Mycoredoxin is a small bacterial redox protein, and here it was the target of an antibody Fv.

Target sequence: MSEEIIMYGTTWCPDCYRAKSFLKSRGISFKWIDIAVDPAATTEVERINKGNRSVPTIVFPDGSILVEPSNSELEKKLQSGT

Starting Fv: VH: QVQLVQSGAEVKKPGASVKVSCKASGYANQDFYITWVRQAPGQGLEWMGWIDSFNGKANYAQRLQGRVTMTTDTSTSTAYMELRSLRSDDTAVYYCARGVGDDDDDDDIFIGPWGQGTLVTVSS VL: DIQMTQSPSSLSASVGDRVTITCRASQSIDEFLNWYQQKPGKAPKLLISAASYLHSGVPSRFSGSGSGTDFTLTISSLQPDDFATYYCQQIYSEEETFGQGTKLEIK

Predicted structure:
């Protein structure tokens, strides 16, 4: 179980930029993985998303996962203590 | 560096369709994202939507939902925007753009290019 | 959907003037705001992202400020090259709306 938030995404993805910027604005650290240049990470995102390359895919330390979340969904998740 | 080159001007009749192309050149083909923005004569910018070639997802402005389709062809690094059931108020310059990018380096914010624009004129 | 309202819609100013253009969002968009400059017949050019981040290559007389709902673009000393139309854009929501524009004309 990872002690950090992991965000899978791609550099030019608007939803990824939004989610990354939201976490940064709240002072929340995370590990960024660019799946466009990482075949193993792409396979993991596909496994999580039943074959889809959905980005961003965000894995939290408690093992829960948000896929393509809105800023509101991110806020709710962070308030629950993860 | 990426350059975006759009197809040429088009003249269409009301009720027809138009498909504008946007060819990306340069290194960044693997995470090909294109935003489409249009501008009617003398008017402001209107966001139309974006397309992500990596996962095939497109997001459209609600005002255009049902009339617009955005696609990509990754083998040619080309994005397409098709607007159907054209009306005279669809007369505009149509731009493709790559927007802002950010990797895991906090000091790097990348600015993507805009295409040169494609004039689409819809007249009876 | 988030409405973006710019003020003023147009203004006339002289070289050397300090110019302030505002943009108001219908709901909080944190700092997810871009500013663009557009000259006639040309594609827009991004000046500022994240409300206040000045893009490399943009003259330092341009600055942006604000968060939440109220945002400002300032040109500290207007130059001849600055006569253009300016647009704000929010990217907080999936529908990335623009303001209606502010035309800056030579007086």
């Amino acid at each position: 179980m990872s002690e950090e938030i992991i965000m899978y995404g791609t550099t030019w993805c608007p939803d990824c930029y939004r989610a990354k910027s939201f976490l940064k604005s709240r002072g929340i650290s995370f590990k960024w993985i660019d799946i466009a240049v990482d075949p193993a990470a792409t396979t993991e995102v596909e496994r999580i998303n039943k074959g889809n390359r959905s980005v961003p895919t965000i894995v939290f330390p408690d093992g829960s996962i948000l896929v393509e979340p809105s800023n509101s969904e991110l806020e709710k998740k962070l308030q629950s203590g993860t | 560096q990426v350059q975006l080159v759009q197809s040429g001007a088009e003249v269409k009749k009301p009720g027809a369709s138009v498909k504008v192309s946007c060819k990306a050149s340069g290194y960044a083909n693997q995470d090909f994202y294109i935003t489409w923005v249009r501008q009617a004569p003398g008017q402001g910018l209107e966001w139309m939507g974006w397309i992500d070639s990596f996962n095939g997802k497109a997001n459209y402005a609600q005002r255009l939902q049902g009339r617009v389709t955005m696609t990509t062809d990754t083998s040619t690094s080309t994005a397409y925007m098709e607007l159907r059931s054209l009306r005279s108020d669809d007369t505009a310059v149509y731009y493709c753009a790559r927007g802002v990018g950010d990797d895991d380096d906090d000091d790097d914010i990348f600015i993507g290019p805009w295409g040169q624009g494609t004039l689409v004129t819809v007249s009876s | 959907d988030i409405q973006m309202t710019q003020s003023p819609s147009s203004l006339s100013a002289s070289v050397g003037d300090r110019v302030t253009i505002t943009c108001r969002a219908s709901q909080s968009i944190d700092e997810f705001l871009n500013w663009y400059q557009q000259k006639p017949g040309k594609a827009p050019k991004l000046l500022i992202s994240a409300a206040s981040y000045l893009h490399s290559g943009v003259p330092s007389r341009f600055s942006g400020s604000g968060s939440g709902t109220d945002f400002t673009l300032t040109i500290s000393s207007l130059q001849p090259d600055d006569f253009a139309t300016y647009y704000c854009q929010q990217i907080y929501s999936e529908e990335e709306t623009f303001g209606q524009g502010t035309k800056l004309e030579i007086k």

The site took in the Thr10–Cys13 loop, the helical stretch from Pro14 to Arg26, Trp32 on a strand, and patches around Ile35, Arg53 and Glu68–Asn71. All structures and binding effects below were inferred by computation, not observed. Antibody residues are marked HC (heavy chain) or LC (light chain) and numbered sequentially along each chain; unmarked residues are the target's. Each variant was built on and compared with the parent, the best design at that point.

The first variant paired HC Tyr33→Met in CDR-H1 with HC Phe54→Leu in CDR-H2. The tyrosine had rested against Trp12, Cys13 and Pro14, and the phenylalanine against Thr10, Ile35, Ala36 and Arg53. The pair was predicted to be harmless, and the parent stayed. Methionine kept Trp12 and Pro14, while leucine reached only Arg53. A new hydrogen bond from HC Asp52 to Trp12 may have offset the thinner packing.

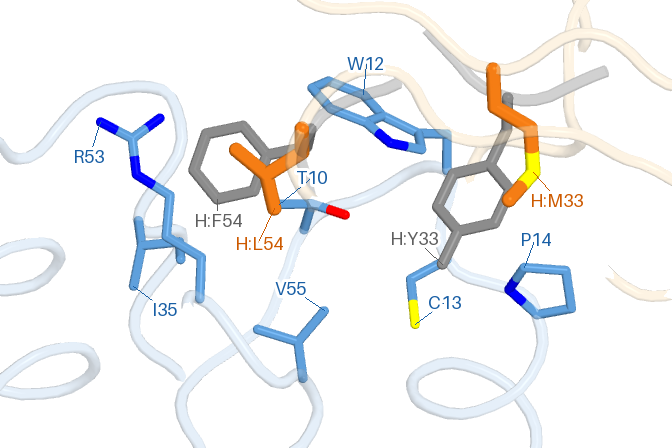
HC Tyr33→Met and HC Phe54→Leu near Trp12, Pro14, Ile35 and Arg53, with old side chains gray, new ones orange and target residues blue. These views use one predicted model apiece and draw its polar contacts as dashes; the text follows the consensus of the predictions, so the two can differ.

LC Glu96→Trp replaced a CDR-L3 residue that only grazed Pro14 and Arg18. It scored level with the parent and was not kept. The indole settled against Pro14, but LC Phe32 lost Arg18 and HC Asp102 lost Tyr17, suggesting an even trade.

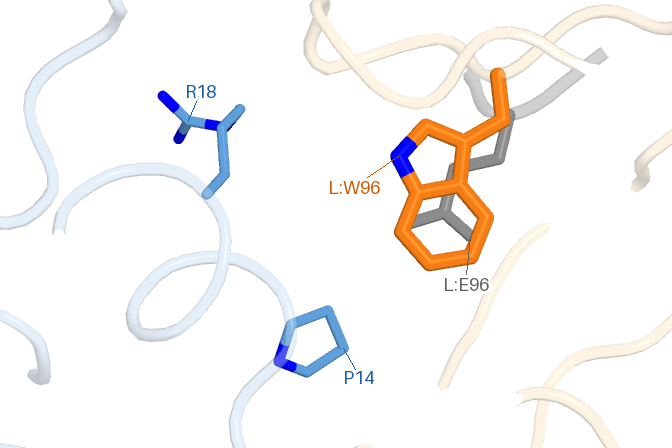
LC Glu96→Trp beside Pro14 and Arg18.

In CDR-L1, LC Asp30→Glu lengthened an acid that formed a salt bridge with Arg26. Predicted binding was essentially unchanged, so aspartate remained. Glutamate preserved the bridge and also reached Phe22; either length apparently served.

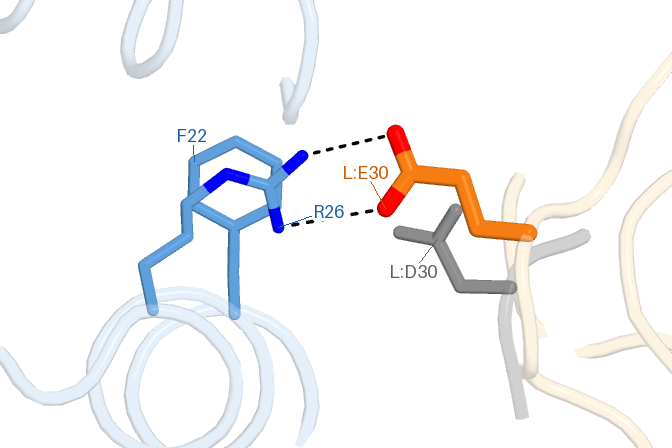
LC Asp30→Glu with Phe22 and Arg26.

HC Gly112→Asp added a side chain in CDR-H3, where glycine had little contact with Trp12. The model saw neither gain nor loss, and the parent stood. Aspartate leaned on Trp12 and HC Tyr33 gained a hydrogen bond to Thr10, while HC Asp31 lost its own contact with Trp12.

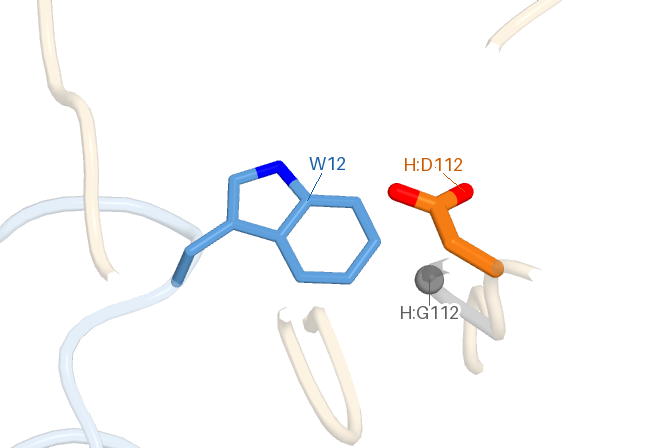
HC Gly112→Asp next to Trp12.

HC Lys57→Asn came together with HC Asp103→Ile. The CDR-H2 lysine had made salt bridges to Asp15 and Glu68, whereas the CDR-H3 aspartate only skirted Thr11, Lys20 and Trp32. This variant was predicted to bind more weakly and was dropped. The model could not place it reliably. Losing the positive charge beside the target's acids was a plausible cause, though neither substitution was tested alone.

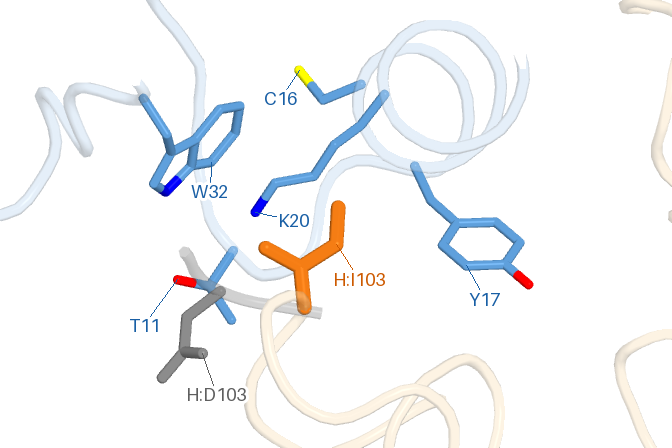
HC Asp103→Ile near Thr11, Lys20 and Trp32.

HC Phe54→Leu returned with HC Gly112→Leu, altering the ring against Ile35 and Ala36 and the glycine near Trp12. The result was a large predicted loss, with no dependable binding arrangement, and it was discarded. Since leucine at HC 54 had been tolerated earlier, crowding at HC 112 was the likelier problem, although the combination could have been responsible.

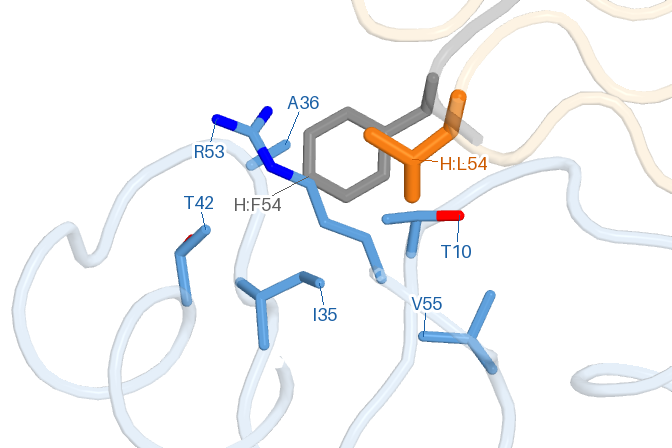
HC Phe54→Leu among Thr10, Ile35, Ala36 and Arg53.

HC Asp104→Glu extended a CDR-H3 residue lying against Trp32. It was predicted to be harmless and was not adopted. Glutamate held Trp32, touched Phe30 and formed a salt bridge with Lys24. Those additions brought no evident benefit, perhaps because exposed ion pairs compete with water.

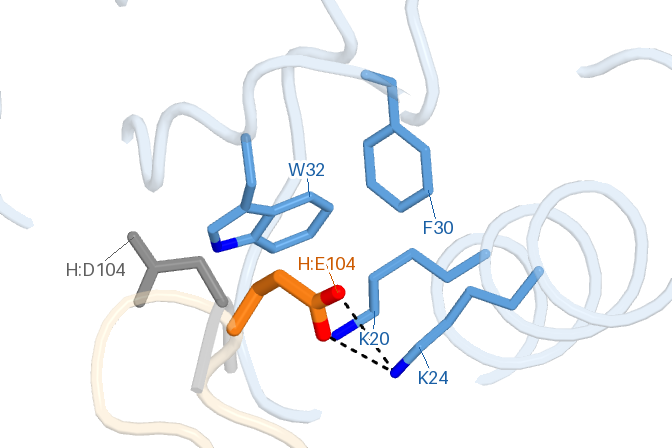
HC Asp104→Glu with Lys24, Phe30 and Trp32.

LC Phe32→Lys exchanged the CDR-L1 ring that covered Arg18, Ser21 and Phe22. By the model, this variant was far less likely to bind, and it was rejected. No trustworthy complex emerged. Lysine presumably gave up a broad packing surface while bringing positive charge close to Arg18.

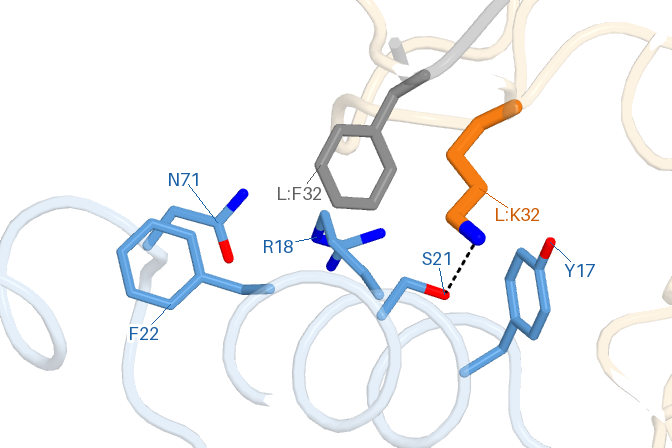
LC Phe32→Lys facing Arg18, Ser21 and Phe22.

LC Ser93→Thr added a methyl group to a CDR-L3 residue in marginal contact with Arg18. It was predicted to bind more tightly and became the parent. The residue's backbone now made a hydrogen bond to Arg18, so the branched side chain may have helped by steadying the loop.

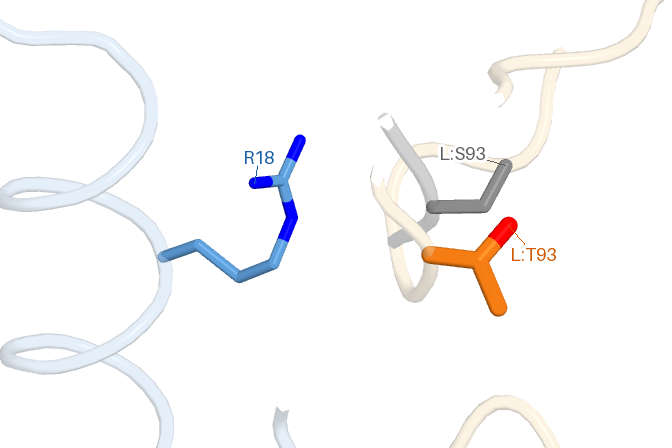
LC Ser93→Thr beside Arg18.

HC Phe54→Gly removed the side chain contacting Thr10, Ile35, Ala36 and Arg53. This was probably harmful, according to the model, and was set aside. Glycine made no consistent contact, and the LC Thr93 hydrogen bond to Arg18 also vanished. The patch seemed to need some hydrophobic bulk.

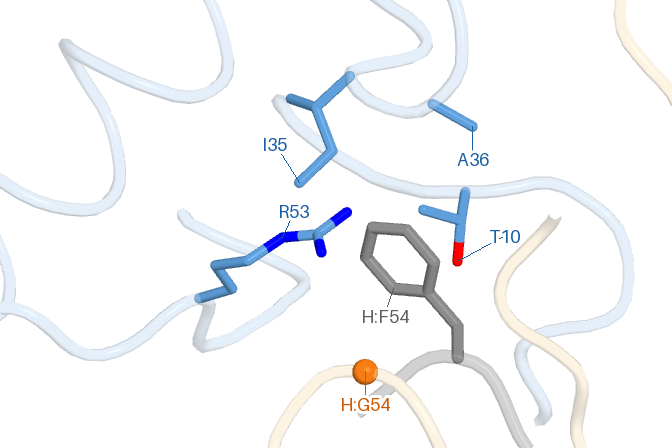
HC Phe54→Gly opposite Thr10, Ile35, Ala36 and Arg53.

LC Glu94→Lys reversed a CDR-L3 charge on the fringe of Asp15 and Arg18. A large predicted gain made this the new parent. Lysine lay along Arg18 and Ser70 and donated a hydrogen bond to the Glu68 backbone. It likely both relieved repulsion from Asp15 and supplied an amine long enough to reach a carbonyl.

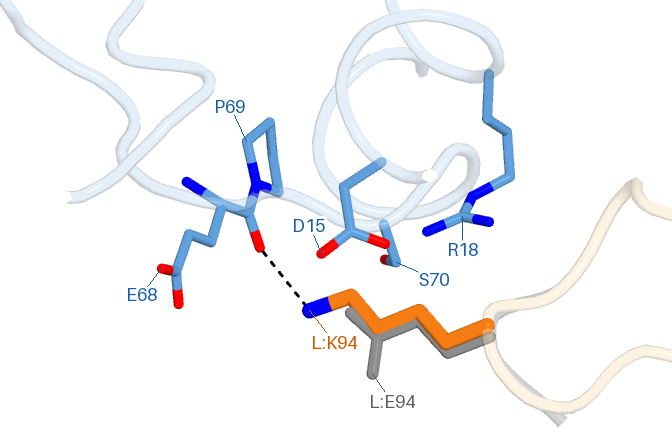
LC Glu94→Lys among Asp15, Arg18, Glu68 and Ser70.

LC Glu96→Trp was tried on this parent, in which the glutamate just brushed Pro14. It scored below the parent and was dropped. Tryptophan again met Pro14, but LC Lys94 stopped packing against Arg18 while remaining near its charge, and HC Asp107 lost a salt bridge to Lys24. The bulky ring may have fitted the revised loop less well.

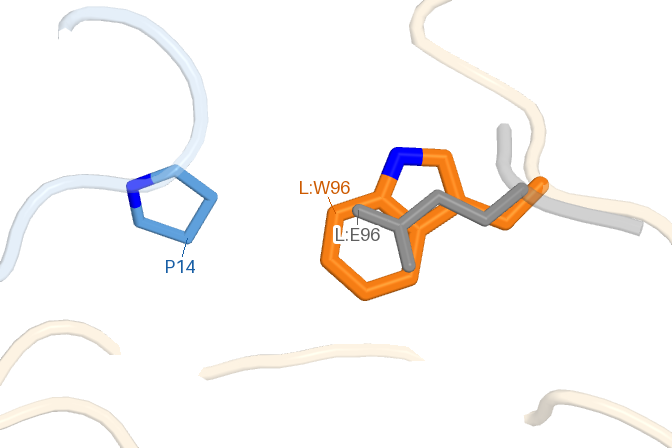
LC Glu96→Trp against Pro14.

HC Gly112→Asp was also repeated, with the glycine still at the edge of Trp12. It was predicted to be harmful and was not retained. Aspartate contacted Trp12 as before, but HC Ile109 came away from Tyr17, hinting at a shift in CDR-H3. A substitution's predicted effect thus depended on its background.

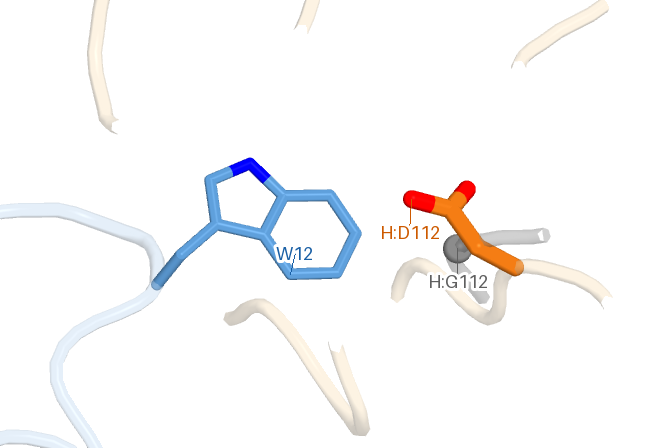
HC Gly112→Asp alongside Trp12.

HC Asp106→Glu changed a CDR-H3 residue with no regular target contact. It scored about the same as the parent, which stayed. Glutamate found no partner either, and the disappearance of the HC Asp107 bridge to Lys24 had no apparent cost.

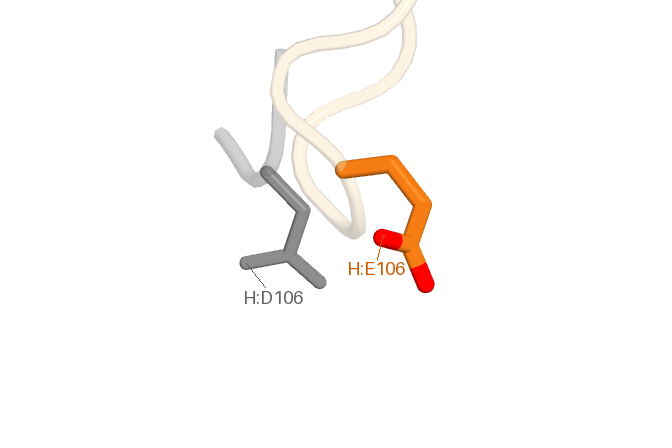
HC Asp106→Glu, with no target residue close enough to draw.

LC Lys94→Leu replaced the side chain that touched Arg18 and Ser70 and bonded to the Glu68 backbone. The variant was predicted to bind much more weakly, so lysine remained. Leucine sat against Asp15 instead, and HC Trp50 lost its contact there. Merely lacking a negative charge was evidently not enough to match lysine, whose reach and amine seemed to matter.

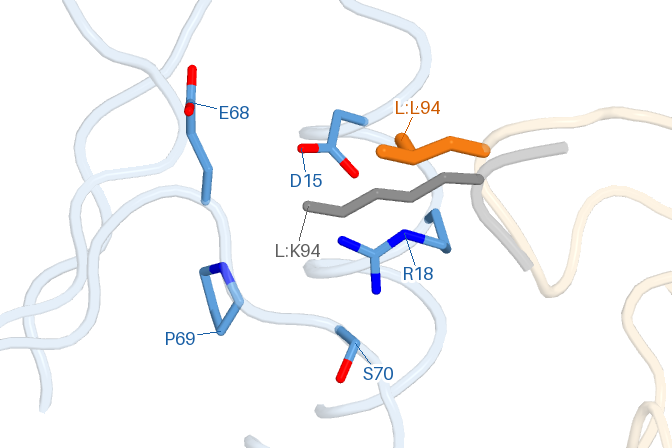
LC Lys94→Leu among Asp15, Arg18, Glu68 and Ser70.

HC Gly99→Ile was combined with LC Ile91→Ala. The CDR-H3 glycine had scarcely met Trp12, and the CDR-L3 isoleucine had rested on Tyr17. The pair scored far below the parent and was discarded. The new isoleucine reached Pro14, while alanine only grazed Arg18. LC Phe32 lost Phe22, LC Tyr92 its hydrogen bond to Asn71, and LC Lys94 its packing on Arg18. Added bulk at HC 99 may have displaced the light chain, but the two effects could not be separated.

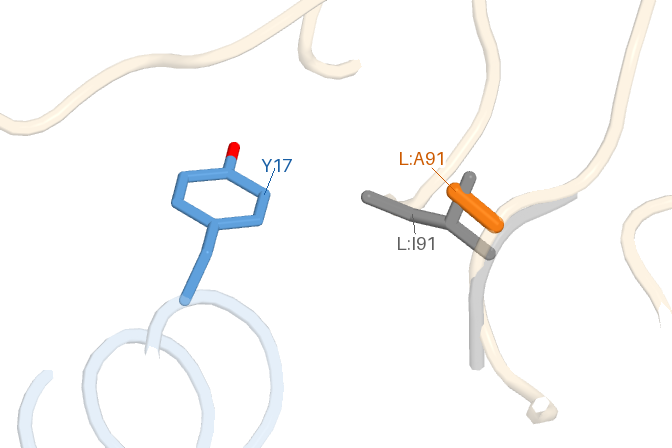
LC Ile91→Ala near Tyr17.

HC Tyr33→Phe and LC Phe32→Tyr removed one hydroxyl and added another. The tyrosine had bonded to Thr10 and contacted Trp12, Cys13 and Pro14; the phenylalanine had covered Arg18, Ser21 and Phe22. Predicted binding hardly moved, and the parent stood. HC Phe33 kept Trp12 and Pro14, while LC Tyr32 made hydrogen bonds to Asn71 and the backbones of Arg18 and Phe22. Gains and losses may have cancelled, or neither hydroxyl mattered much.

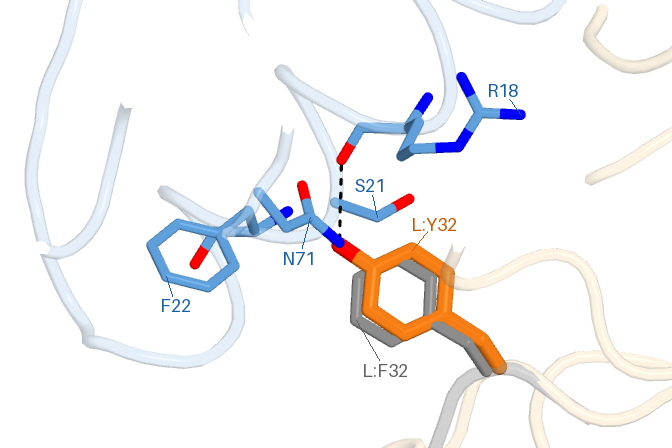
LC Phe32→Tyr with Arg18, Ser21, Phe22 and Asn71.

HC Tyr33→Ala came with LC Ile91→Asp, replacing the ring across Thr10 and Trp12–Pro14 and the side chain against Tyr17. Together they were predicted to be helpful and were kept. Alanine touched only Pro14, aspartate sat loosely near Tyr17 and Arg18, and LC Tyr92 regained contact with Phe22. The acid might have eased the positive charge around Arg18 and LC Lys94, but the contacts did not clearly explain the gain, and neither substitution was isolated.

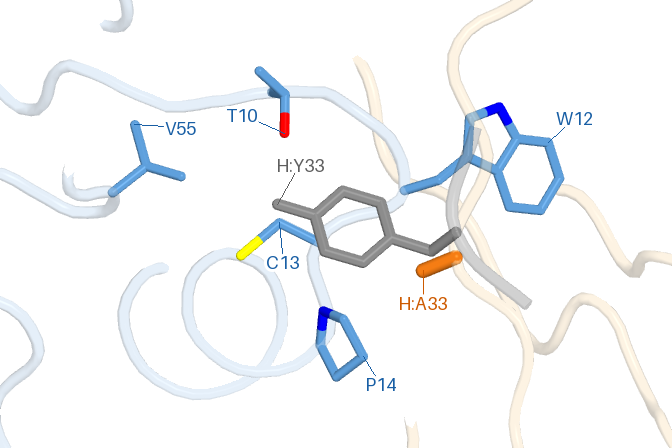
HC Tyr33→Ala beside Thr10, Trp12, Cys13 and Pro14.

That variant was the best overall, predicted to bind much more tightly than the start, with a confidently modelled interface. It carried HC Tyr33→Ala, LC Ile91→Asp, LC Ser93→Thr and LC Glu94→Lys.

Final Fv: VH: QVQLVQSGAEVKKPGASVKVSCKASGYANQDFAITWVRQAPGQGLEWMGWIDSFNGKANYAQRLQGRVTMTTDTSTSTAYMELRSLRSDDTAVYYCARGVGDDDDDDDIFIGPWGQGTLVTVSS VL: DIQMTQSPSSLSASVGDRVTITCRASQSIDEFLNWYQQKPGKAPKLLISAASYLHSGVPSRFSGSGSGTDFTLTISSLQPDDFATYYCQQDYTKEETFGQGTKLEIK

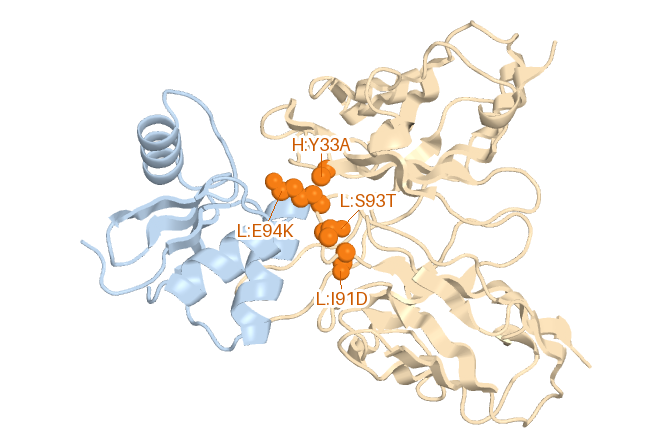
The whole final complex, with the target pale blue, the Fv pale orange and side chains that differ from the start as orange spheres.

For this target, the predictions favored a long, positive side chain at LC 94 reaching the Glu68 backbone, with threonine beside it at LC 93. They also favored an aromatic at LC 32 over Arg18 and Phe22, hydrophobic bulk at HC 54, and probably lysine at HC 57 between Asp15 and Glu68. Acids at LC 30 and HC 102 met Arg26 and Lys24. HC Trp50 covered Pro14, HC Arg98 and HC Phe110 lay against Trp12, and HC Val100 and HC Ile109 against Tyr17, though these were never varied. HC 33 did not need a ring, and alanine there did well alongside aspartate at LC 91.

The predictions argued against glutamate or leucine at LC 94, lysine at LC 32 and probably glycine at HC 54. Tryptophan at LC 96 and larger residues in place of HC Gly99 or HC Gly112 never gave a predicted gain, even when they added contacts.